Tuning an antibody against a helix-turn-helix DNA binding domain protein

The target is a helix-turn-helix DNA binding domain protein: MVSPMAPNAPTGLVRRMFALFHLGGVQQKRADRLAVASYVTWRRIGTTDDLTEADIKAIVATLEYWRFAGQIEYRCRRIAESMQEVSA

The starting antibody Fv, numbered sequentially along its heavy (H:) and light (L:) chains, is: VH: EVQLVQSGAEVKKPGASVKVSCKASGYTFTDHYIHWVRQAPGQGLEWIGGIDPEDGETYYRRKFQGRVTMTADTSTSTVYMELSSLRSEDTAVYYCARYPSDKEEPIGGLLYWGQGTLVTVSS VL: DVQVTQSPSSLSASVGDRVTITCRSSQSVPEGINVVFLSWYLHKPGKAPQLLIYDASNRASGVPDRFSGSGSGTDFTLTISSLQPEDFATYYCLQDLTGPPTFGQGTKVEIK

Co-folded model of the target and the binder:
């Protein structure tokens, strides 16, 4: 792979994913967004450019469910904190 | 104090429908989703689905898709679950339940439960 | 589709016994992320389920400290350090990782 192919995901789906990251409190810090993306996709995501349309659908579906559960901020925070736990 | 109070027991024949109510109090009704869980005799707990009372958006377990309808009435702070085309295996105690929000303590798990509604489906 | 399997399906115990119930999930979070959305419930006939443990190891408010949860990866346990008369009940784990929640089949704890 010389470079990631730009995802052909619909613009509305991508916008919704970032809106859900905002509702989860992880939109402002790149490491936190990538931690949540990695959790949902079951692999290490190093850049949002690596997300496929299928990945974005999975992220949206999962975060919508957490929103339904009233848990989106809590779960996103717990995942982000897990990545931030001290290794110094 | 968060309370979820459910309607009384129902006896139905196969093929009928049942509508169970869950009246919420002690919090802002439209701020929190309500989930439904059932337990058939001798069986484990089974999640059915949930509803956002603010806009009526629902999410159903695939097994119940097409037979379950959840609605909310903000004027009475009440959610309803209707299960149609009843079969004998739908005999169960039905519970409504709610997760806490990020701002409540404790902040995980299904903390708040209704008292349960027995639905009996018999010939 | 995340599956959970509880063991044992039932057990007999006396007041004062240490009881351990296990729940195995078919799904595990990625390496380096150690948060698990798994909860434990106590259920008695005629009563609503009661939340005991959330996020695998956190005791819910008002739950006695004889109840503890532990585990990571795919294997999780609920431990009752000294069984009391009110603890004879059926216990359920609930996995809630990414998709619709799934309860384990339950573990019935009966008086010996």
């Amino acid at each position: 792979m010389v470079s990631p192919m730009a995802p052909n995901a619909p613009t509305g789906l991508v916008r919704r994913m970032f809106a859900l990251f905002h509702l989860g409190g992880v939109q402002q810090k790149r490491a936190d967004r990538l931690a949540v993306a990695s959790y949902v996709t079951w692999r290490r995501i190093g850049t949002t450019d690596d997300l496929t349309e299928a990945d974005i659908k999975a992220i949206v579906a999962t975060l919508e469910y957490w929103r339904f559960a009233g848990q989106i901020e809590y779960r996103c925070r717990r995942i982000a904190e897990s990545m931030q736990e001290v290794s110094a | 104090e968060v309370q979820l109070v459910q309607s009384g027991a129902e006896v139905k024949k196969p093929g009928a429908s049942v509508k169970v109510s869950c009246k919420a109090s002690g919090y802002t009704f439209t701020d929190h989703y309500i989930h439904w869980v059932r337990q058939a005799p001798g069986q484990g707990l089974e999640w059915i689905g949930g509803i956002d009372p603010e806009d009526g958006e629902t999410y159903y377990r695939r097994k119940f898709q097409g037979r379950v309808t959840m609605t909310a009435d903000t004027s009475t702070s009440t959610v309803y679950m209707e299960l149609s085309s009843l079969r004998s295996e739908d005999t169960a105690v039905y519970y409504c339940a709610r997760y806490p929000s990020d701002k409540e303590e404790p902040i995980g798990g299904l903390l708040y439960w209704g008292q349960g509604t027995l639905v009996t489906v018999s010939s | 589709d995340v599956q959970v399997t509880q063991s044992p399906s039932s057990l007999s115990a006396s007041v004062g016994d240490r009881v351990t119930i296990t729940c195995r999930s078919s799904q595990s979070v990625p390496e380096g992320i150690n948060v698990v959305f798994l909860s434990w419930y106590l259920h008695k006939p005629g009563k609503a389920p009661q939340l005991l443990i959330y996020d695998a190891s956190n005791r819910a408010s008002g739950v006695p400290d004889r109840f503890s949860g532990s585990g990571s990866g795919t294997d999780f346990t609920l431990t009752i350090s000294s069984l009391q008369p009110e603890d004879f009940a059926t216990y359920y784990c609930l996995q809630d990782l990414t998709g619709p929640p799934t309860f384990g089949q339950g573990t019935k704890v009966e008086i010996k």

All structures and binding effects described here are computed predictions, not measurements.

What happens when the starting design takes L:D96E and L:L97M? The pair is predicted to stabilize the complex, and this design becomes the incumbent, on which further substitutions are made. In CDR-L3, the longer glutamate keeps the hydrogen bond to target Y65 and the salt bridge to R75 (target residues carry no prefix), and now also packs against R75. Methionine rests against Y39 and W42, whereas leucine only grazes Y39 and W66. Extra reach may help at either position, but the two effects cannot be separated.

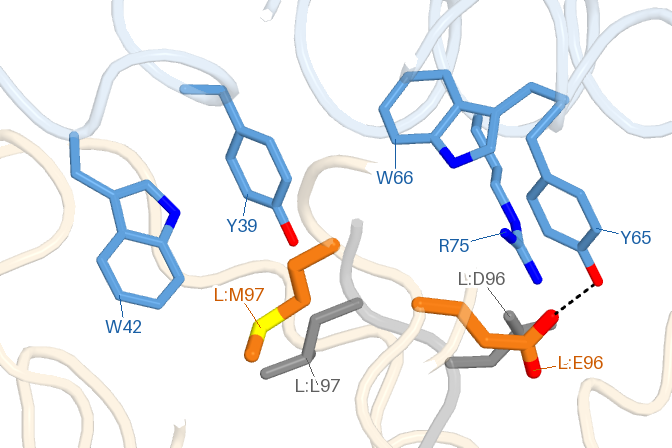
L:D96E and L:L97M near Y39, W42, Y65 and R75, with old side chains in gray, new ones in orange and target residues in blue. Here and below, any dashes link polar atoms that lie close in one sampled model; a bond that most other predictions lack is treated as absent in the text.

Does H:P106F in CDR-H3 make a difference? Predicted binding is about the same, so the incumbent stays. Proline hardly reaches Y74, while phenylalanine lies against both Q71 and Y74. Added contact does not automatically mean added stability.

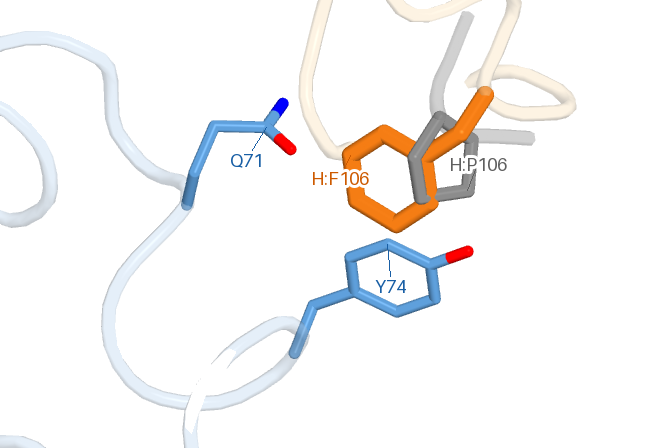
H:P106F beside target Q71 and Y74.

How about H:Y99K with H:D102Y, in the same loop? Together they leave predicted stability essentially unchanged and are not kept. Lysine replaces a hydrogen bond to R75 with a nearby positive charge, and position H:102 goes from skimming G70 to having no steady partner. The contacts do not explain why the like charges are tolerated.

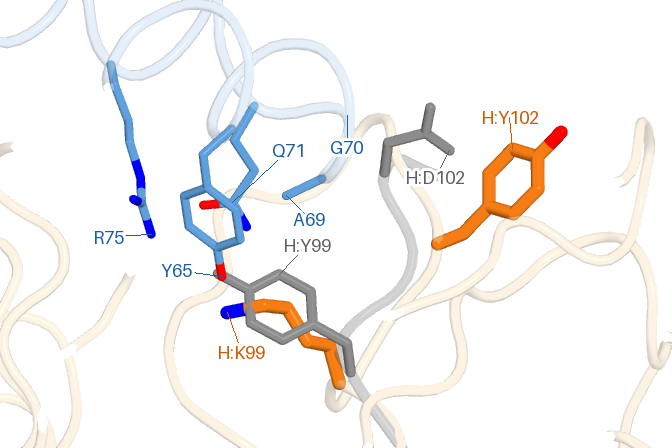
H:Y99K and H:D102Y with target G70, Q71 and R75.

What comes of combining L:P30Q and L:E96R? This variant is predicted to bind far more weakly, and it cannot be placed reliably on the target. In the incumbent, the CDR-L1 proline sits against S38 and Y39, and the glutamate pairs with R75. Repulsion between two arginines is a plausible cause, though losing the proline may contribute.

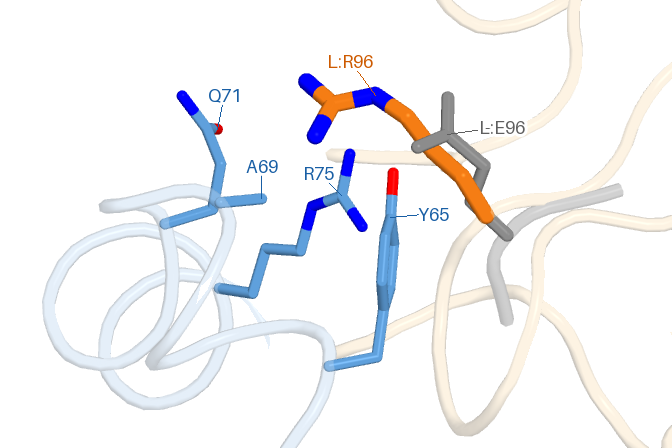
L:E96R, laid onto the earlier design's pose, near target Y65, Q71 and R75.

What if L:E96A is paired with L:M97R? These substitutions are predicted to destabilize the complex. Alanine makes a backbone hydrogen bond to R75 but gives up the salt bridge and the contacts with Y65. Arginine still lies against Y39 and W42, although it brings a charge to that aromatic patch. Either change could be responsible.

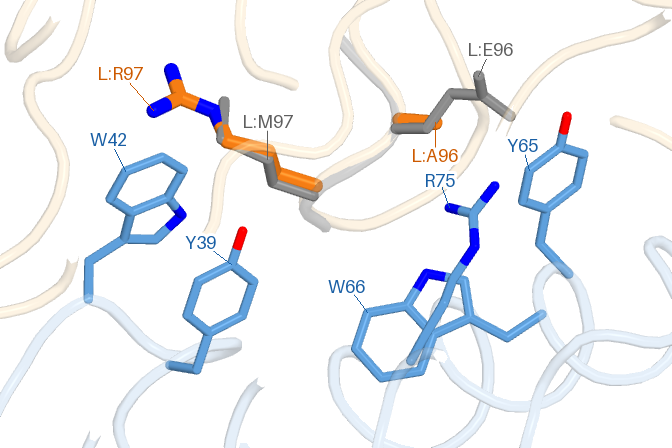
L:E96A and L:M97R among target Y39, W42, Y65 and R75.

How does H:E57D fare alongside L:E96R? Much weaker binding is predicted, with no dependable model of the complex. The first substitution shortens a CDR-H2 side chain that pairs with R67 and touches F68 in the incumbent. The second reverses the charge facing R75, and since both rounds containing it fare so poorly, it is the likelier cause.

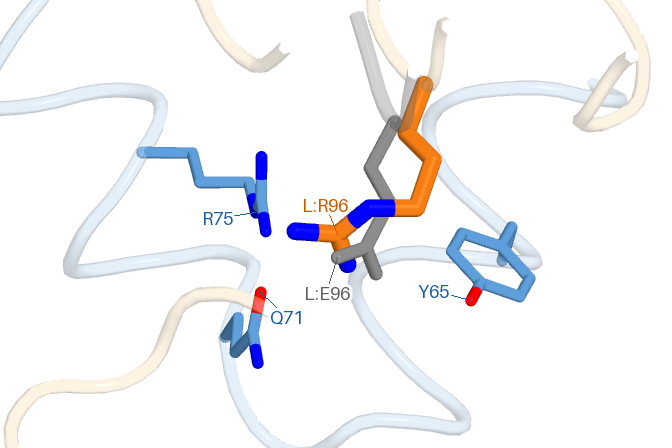
L:E96R with target Y65, Q71 and R75.

Where do L:I33V and L:M97H lead? The design is predicted to bind more weakly. In CDR-L1, valine preserves isoleucine's contacts with Y39 and M83. Histidine keeps methionine's contact with Y39 but not with W42, and neighboring L:T98 stops packing against V40 and W42. This suggests a poorer fit for CDR-L3, though the round does not isolate it.

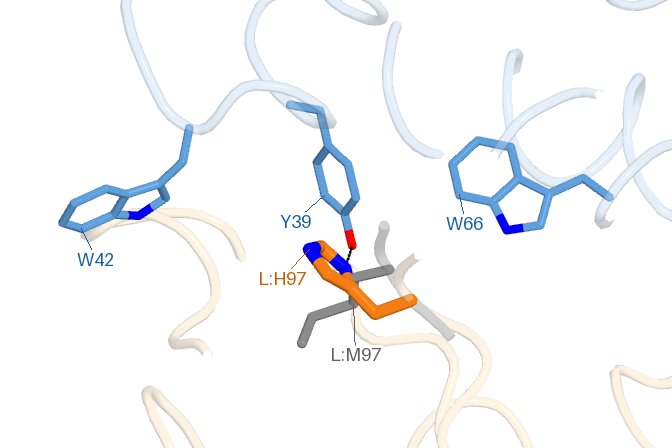
L:M97H next to target Y39, W42 and W66.

What is the effect of L:E96D together with L:T98G? A less stable complex is predicted. Aspartate retains the salt bridge to R75 but loses the hydrogen bond to Y65. Threonine hydrogen-bonds to the V40 backbone and nestles against V40 and W42, while glycine merely brushes T62. Both the shorter acid and the missing side chain may loosen the loop's hold.

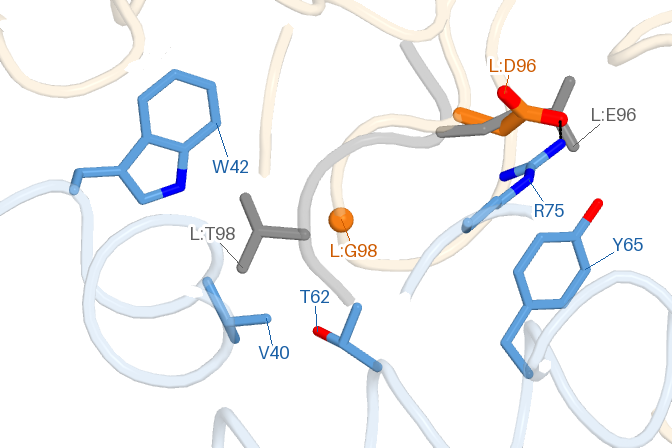
L:E96D and L:T98G with target V40, W42, T62, Y65 and R75.

Do H:P106W and L:T98E shift the balance? Predicted binding stays about level, and the incumbent remains. Tryptophan, like phenylalanine earlier, covers Q71 and Y74 where proline makes little contact. Glutamate gives up threonine's hold on V40 but stays against W42 and hydrogen-bonds to it. The changes may each be neutral, or they may cancel.

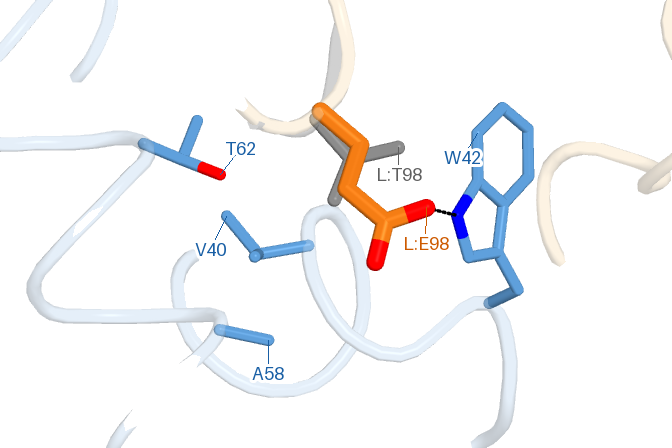
L:T98E near target V40, W42 and T62.

What follows from H:G50I and L:F37E? They are predicted to destabilize the complex greatly, leaving no trustworthy binding arrangement. In the incumbent, L:F37 of CDR-L1 sits among Y39, W66, R75 and I79, and burying a carboxylate in this largely hydrophobic site is probably costly. Isoleucine also adds bulk in CDR-H2, where glycine just reaches F68, so crowding is possible too.

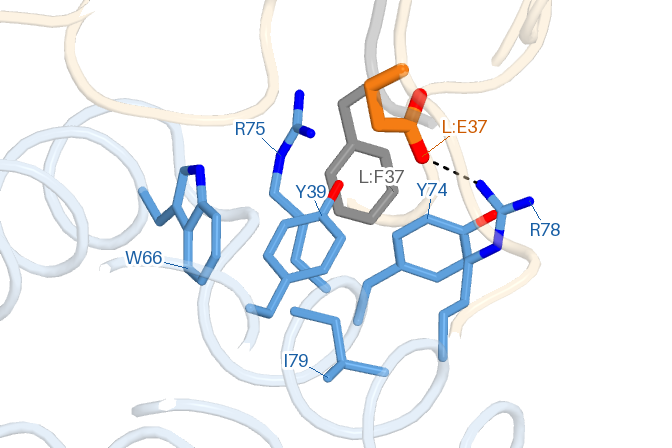
L:F37E amid target Y39, W66, R75 and I79.

What does L:M97H do on its own? The variant is predicted to bind more weakly. This time histidine touches both Y39 and W42, as methionine does, so its partners alone do not explain the loss. A flexible, nonpolar side chain probably suits these rings better than a rigid, polar one.

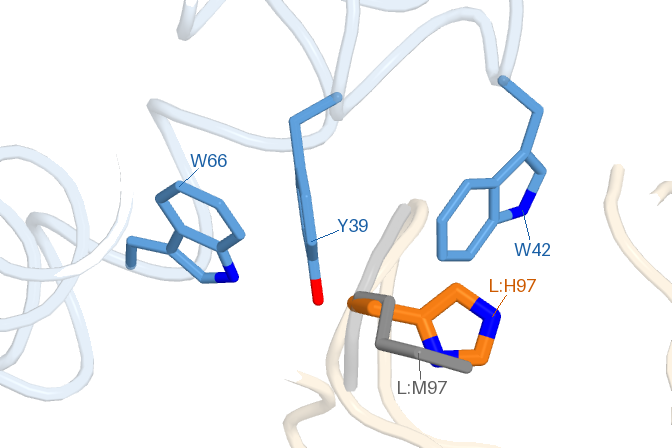
L:M97H alongside target Y39, W42 and W66.

And L:E31N, in CDR-L1? This design is predicted to bind more tightly and becomes the incumbent. The position is peripheral, with glutamate grazing M83 and asparagine grazing R44. Elsewhere, H:H35 gains contact with F68 and a hydrogen bond to its backbone, while H:Y33 and H:Y99 lose hydrogen bonds. No direct contact accounts for the improvement.

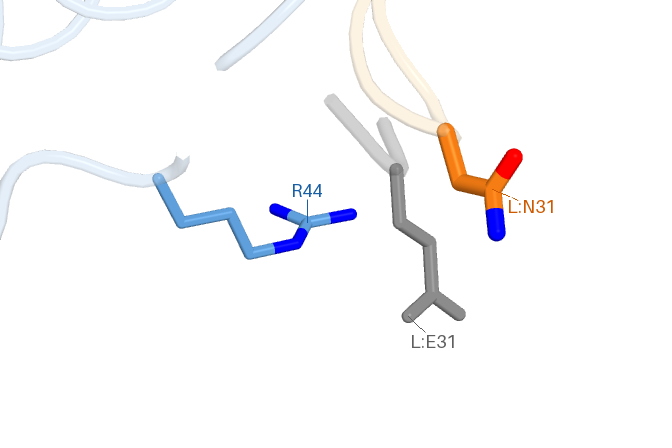
L:E31N and target R44.

How does the new incumbent respond to H:G108T and L:T98N? The pair is predicted to stabilize the complex, and both are carried forward. In CDR-H3, threonine settles against Y74 and R75, whereas glycine only skims Q71. Asparagine packs less against V40 but preserves the hydrogen bond to its backbone and the contact with W42. The added heavy-chain packing is a plausible source of the gain, but neither substitution is tested alone.

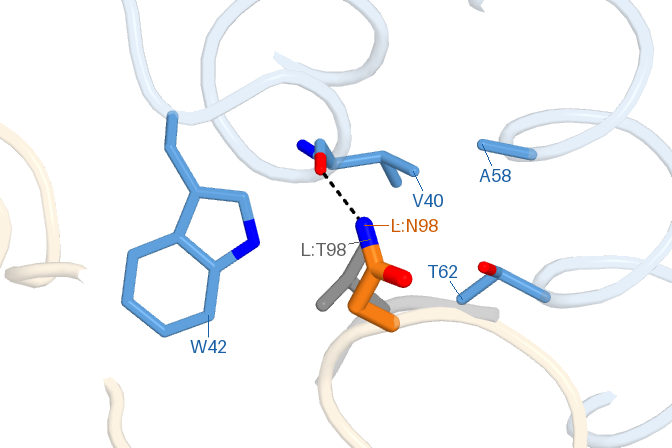
L:T98N beside target V40, W42 and T62.

What does L:M97N bring? It is predicted to destabilize the complex severely and is dropped. Asparagine keeps methionine's contact with Y39 and even adds a hydrogen bond to it, while L:V35 loses touch with I79. As with histidine, the likely lesson is that this site prefers a nonpolar side chain, and a new hydrogen bond may not repay the cost of taking an amide out of water.

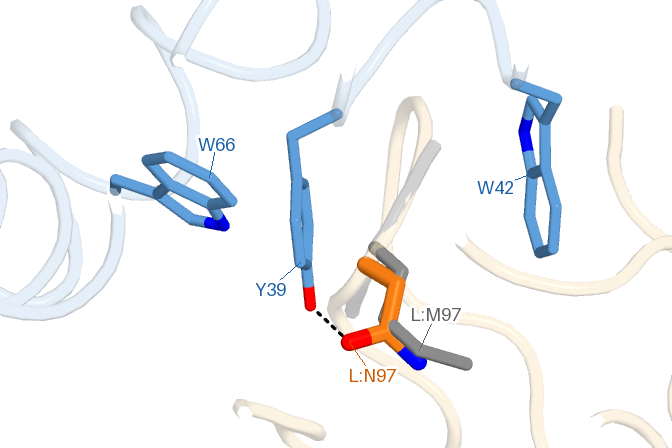
L:M97N with target Y39, W42 and W66.

What results from L:S28N plus L:E96V? Binding is predicted to be weaker, so the incumbent stands. Position L:28 in CDR-L1 scarcely meets W42 with either side chain. Valine keeps the packing against Y65 and the backbone hydrogen bond to W66 but cannot form the salt bridge to R75, which makes the lost charge the likelier explanation.

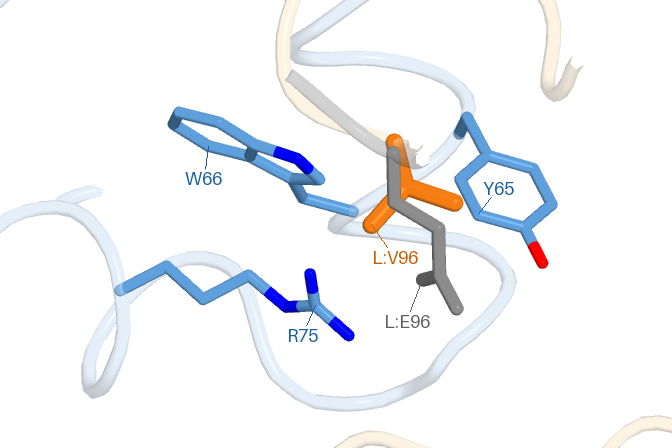
L:E96V near target Y65, W66 and R75.

The best design overall carries L:E31N, L:D96E, L:L97M, L:T98N and H:G108T, and is predicted to bind far more tightly than the starting antibody: VH: EVQLVQSGAEVKKPGASVKVSCKASGYTFTDHYIHWVRQAPGQGLEWIGGIDPEDGETYYRRKFQGRVTMTADTSTSTVYMELSSLRSEDTAVYYCARYPSDKEEPITGLLYWGQGTLVTVSS VL: DVQVTQSPSSLSASVGDRVTITCRSSQSVPNGINVVFLSWYLHKPGKAPQLLIYDASNRASGVPDRFSGSGSGTDFTLTISSLQPEDFATYYCLQEMNGPPTFGQGTKVEIK

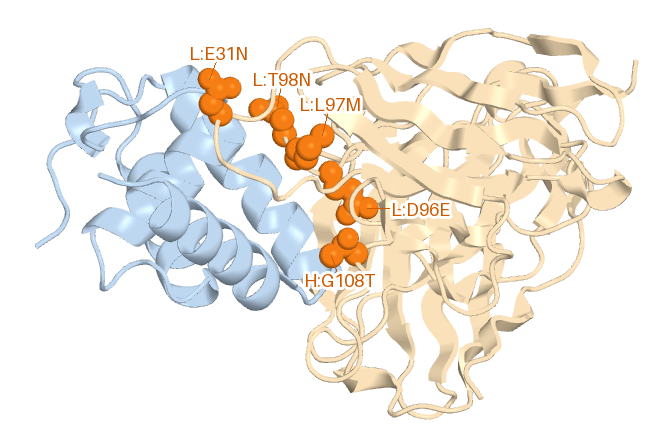
The whole final complex, with the target in pale blue, the binder in pale orange and side chains that differ from the start as orange spheres.

Against this target, the predictions favor an acid at L:96 facing R75, apparently glutamate over aspartate, although that position never changes alone. They favor flexible, nonpolar methionine at L:97 against Y39, and are consistent with keeping an aromatic at L:37 and a hydrogen-bonding side chain at L:98 beside V40 and W42. Asparagine is preferred to glutamate at L:31, and threonine at H:108 is favored in combination with L:N98. Around this core, the modelled interface rests on H:Y33, H:H35 and H:Y59 along the helix bearing Y65 and F68, and on salt bridges from H:E57 to R67 and from L:D55 to R78.

The predictions argue against neutral or, especially, positive residues at L:96, against polar ones at L:97, and probably against a charge at L:37. Large aromatics at H:106 add contact without any evident predicted benefit.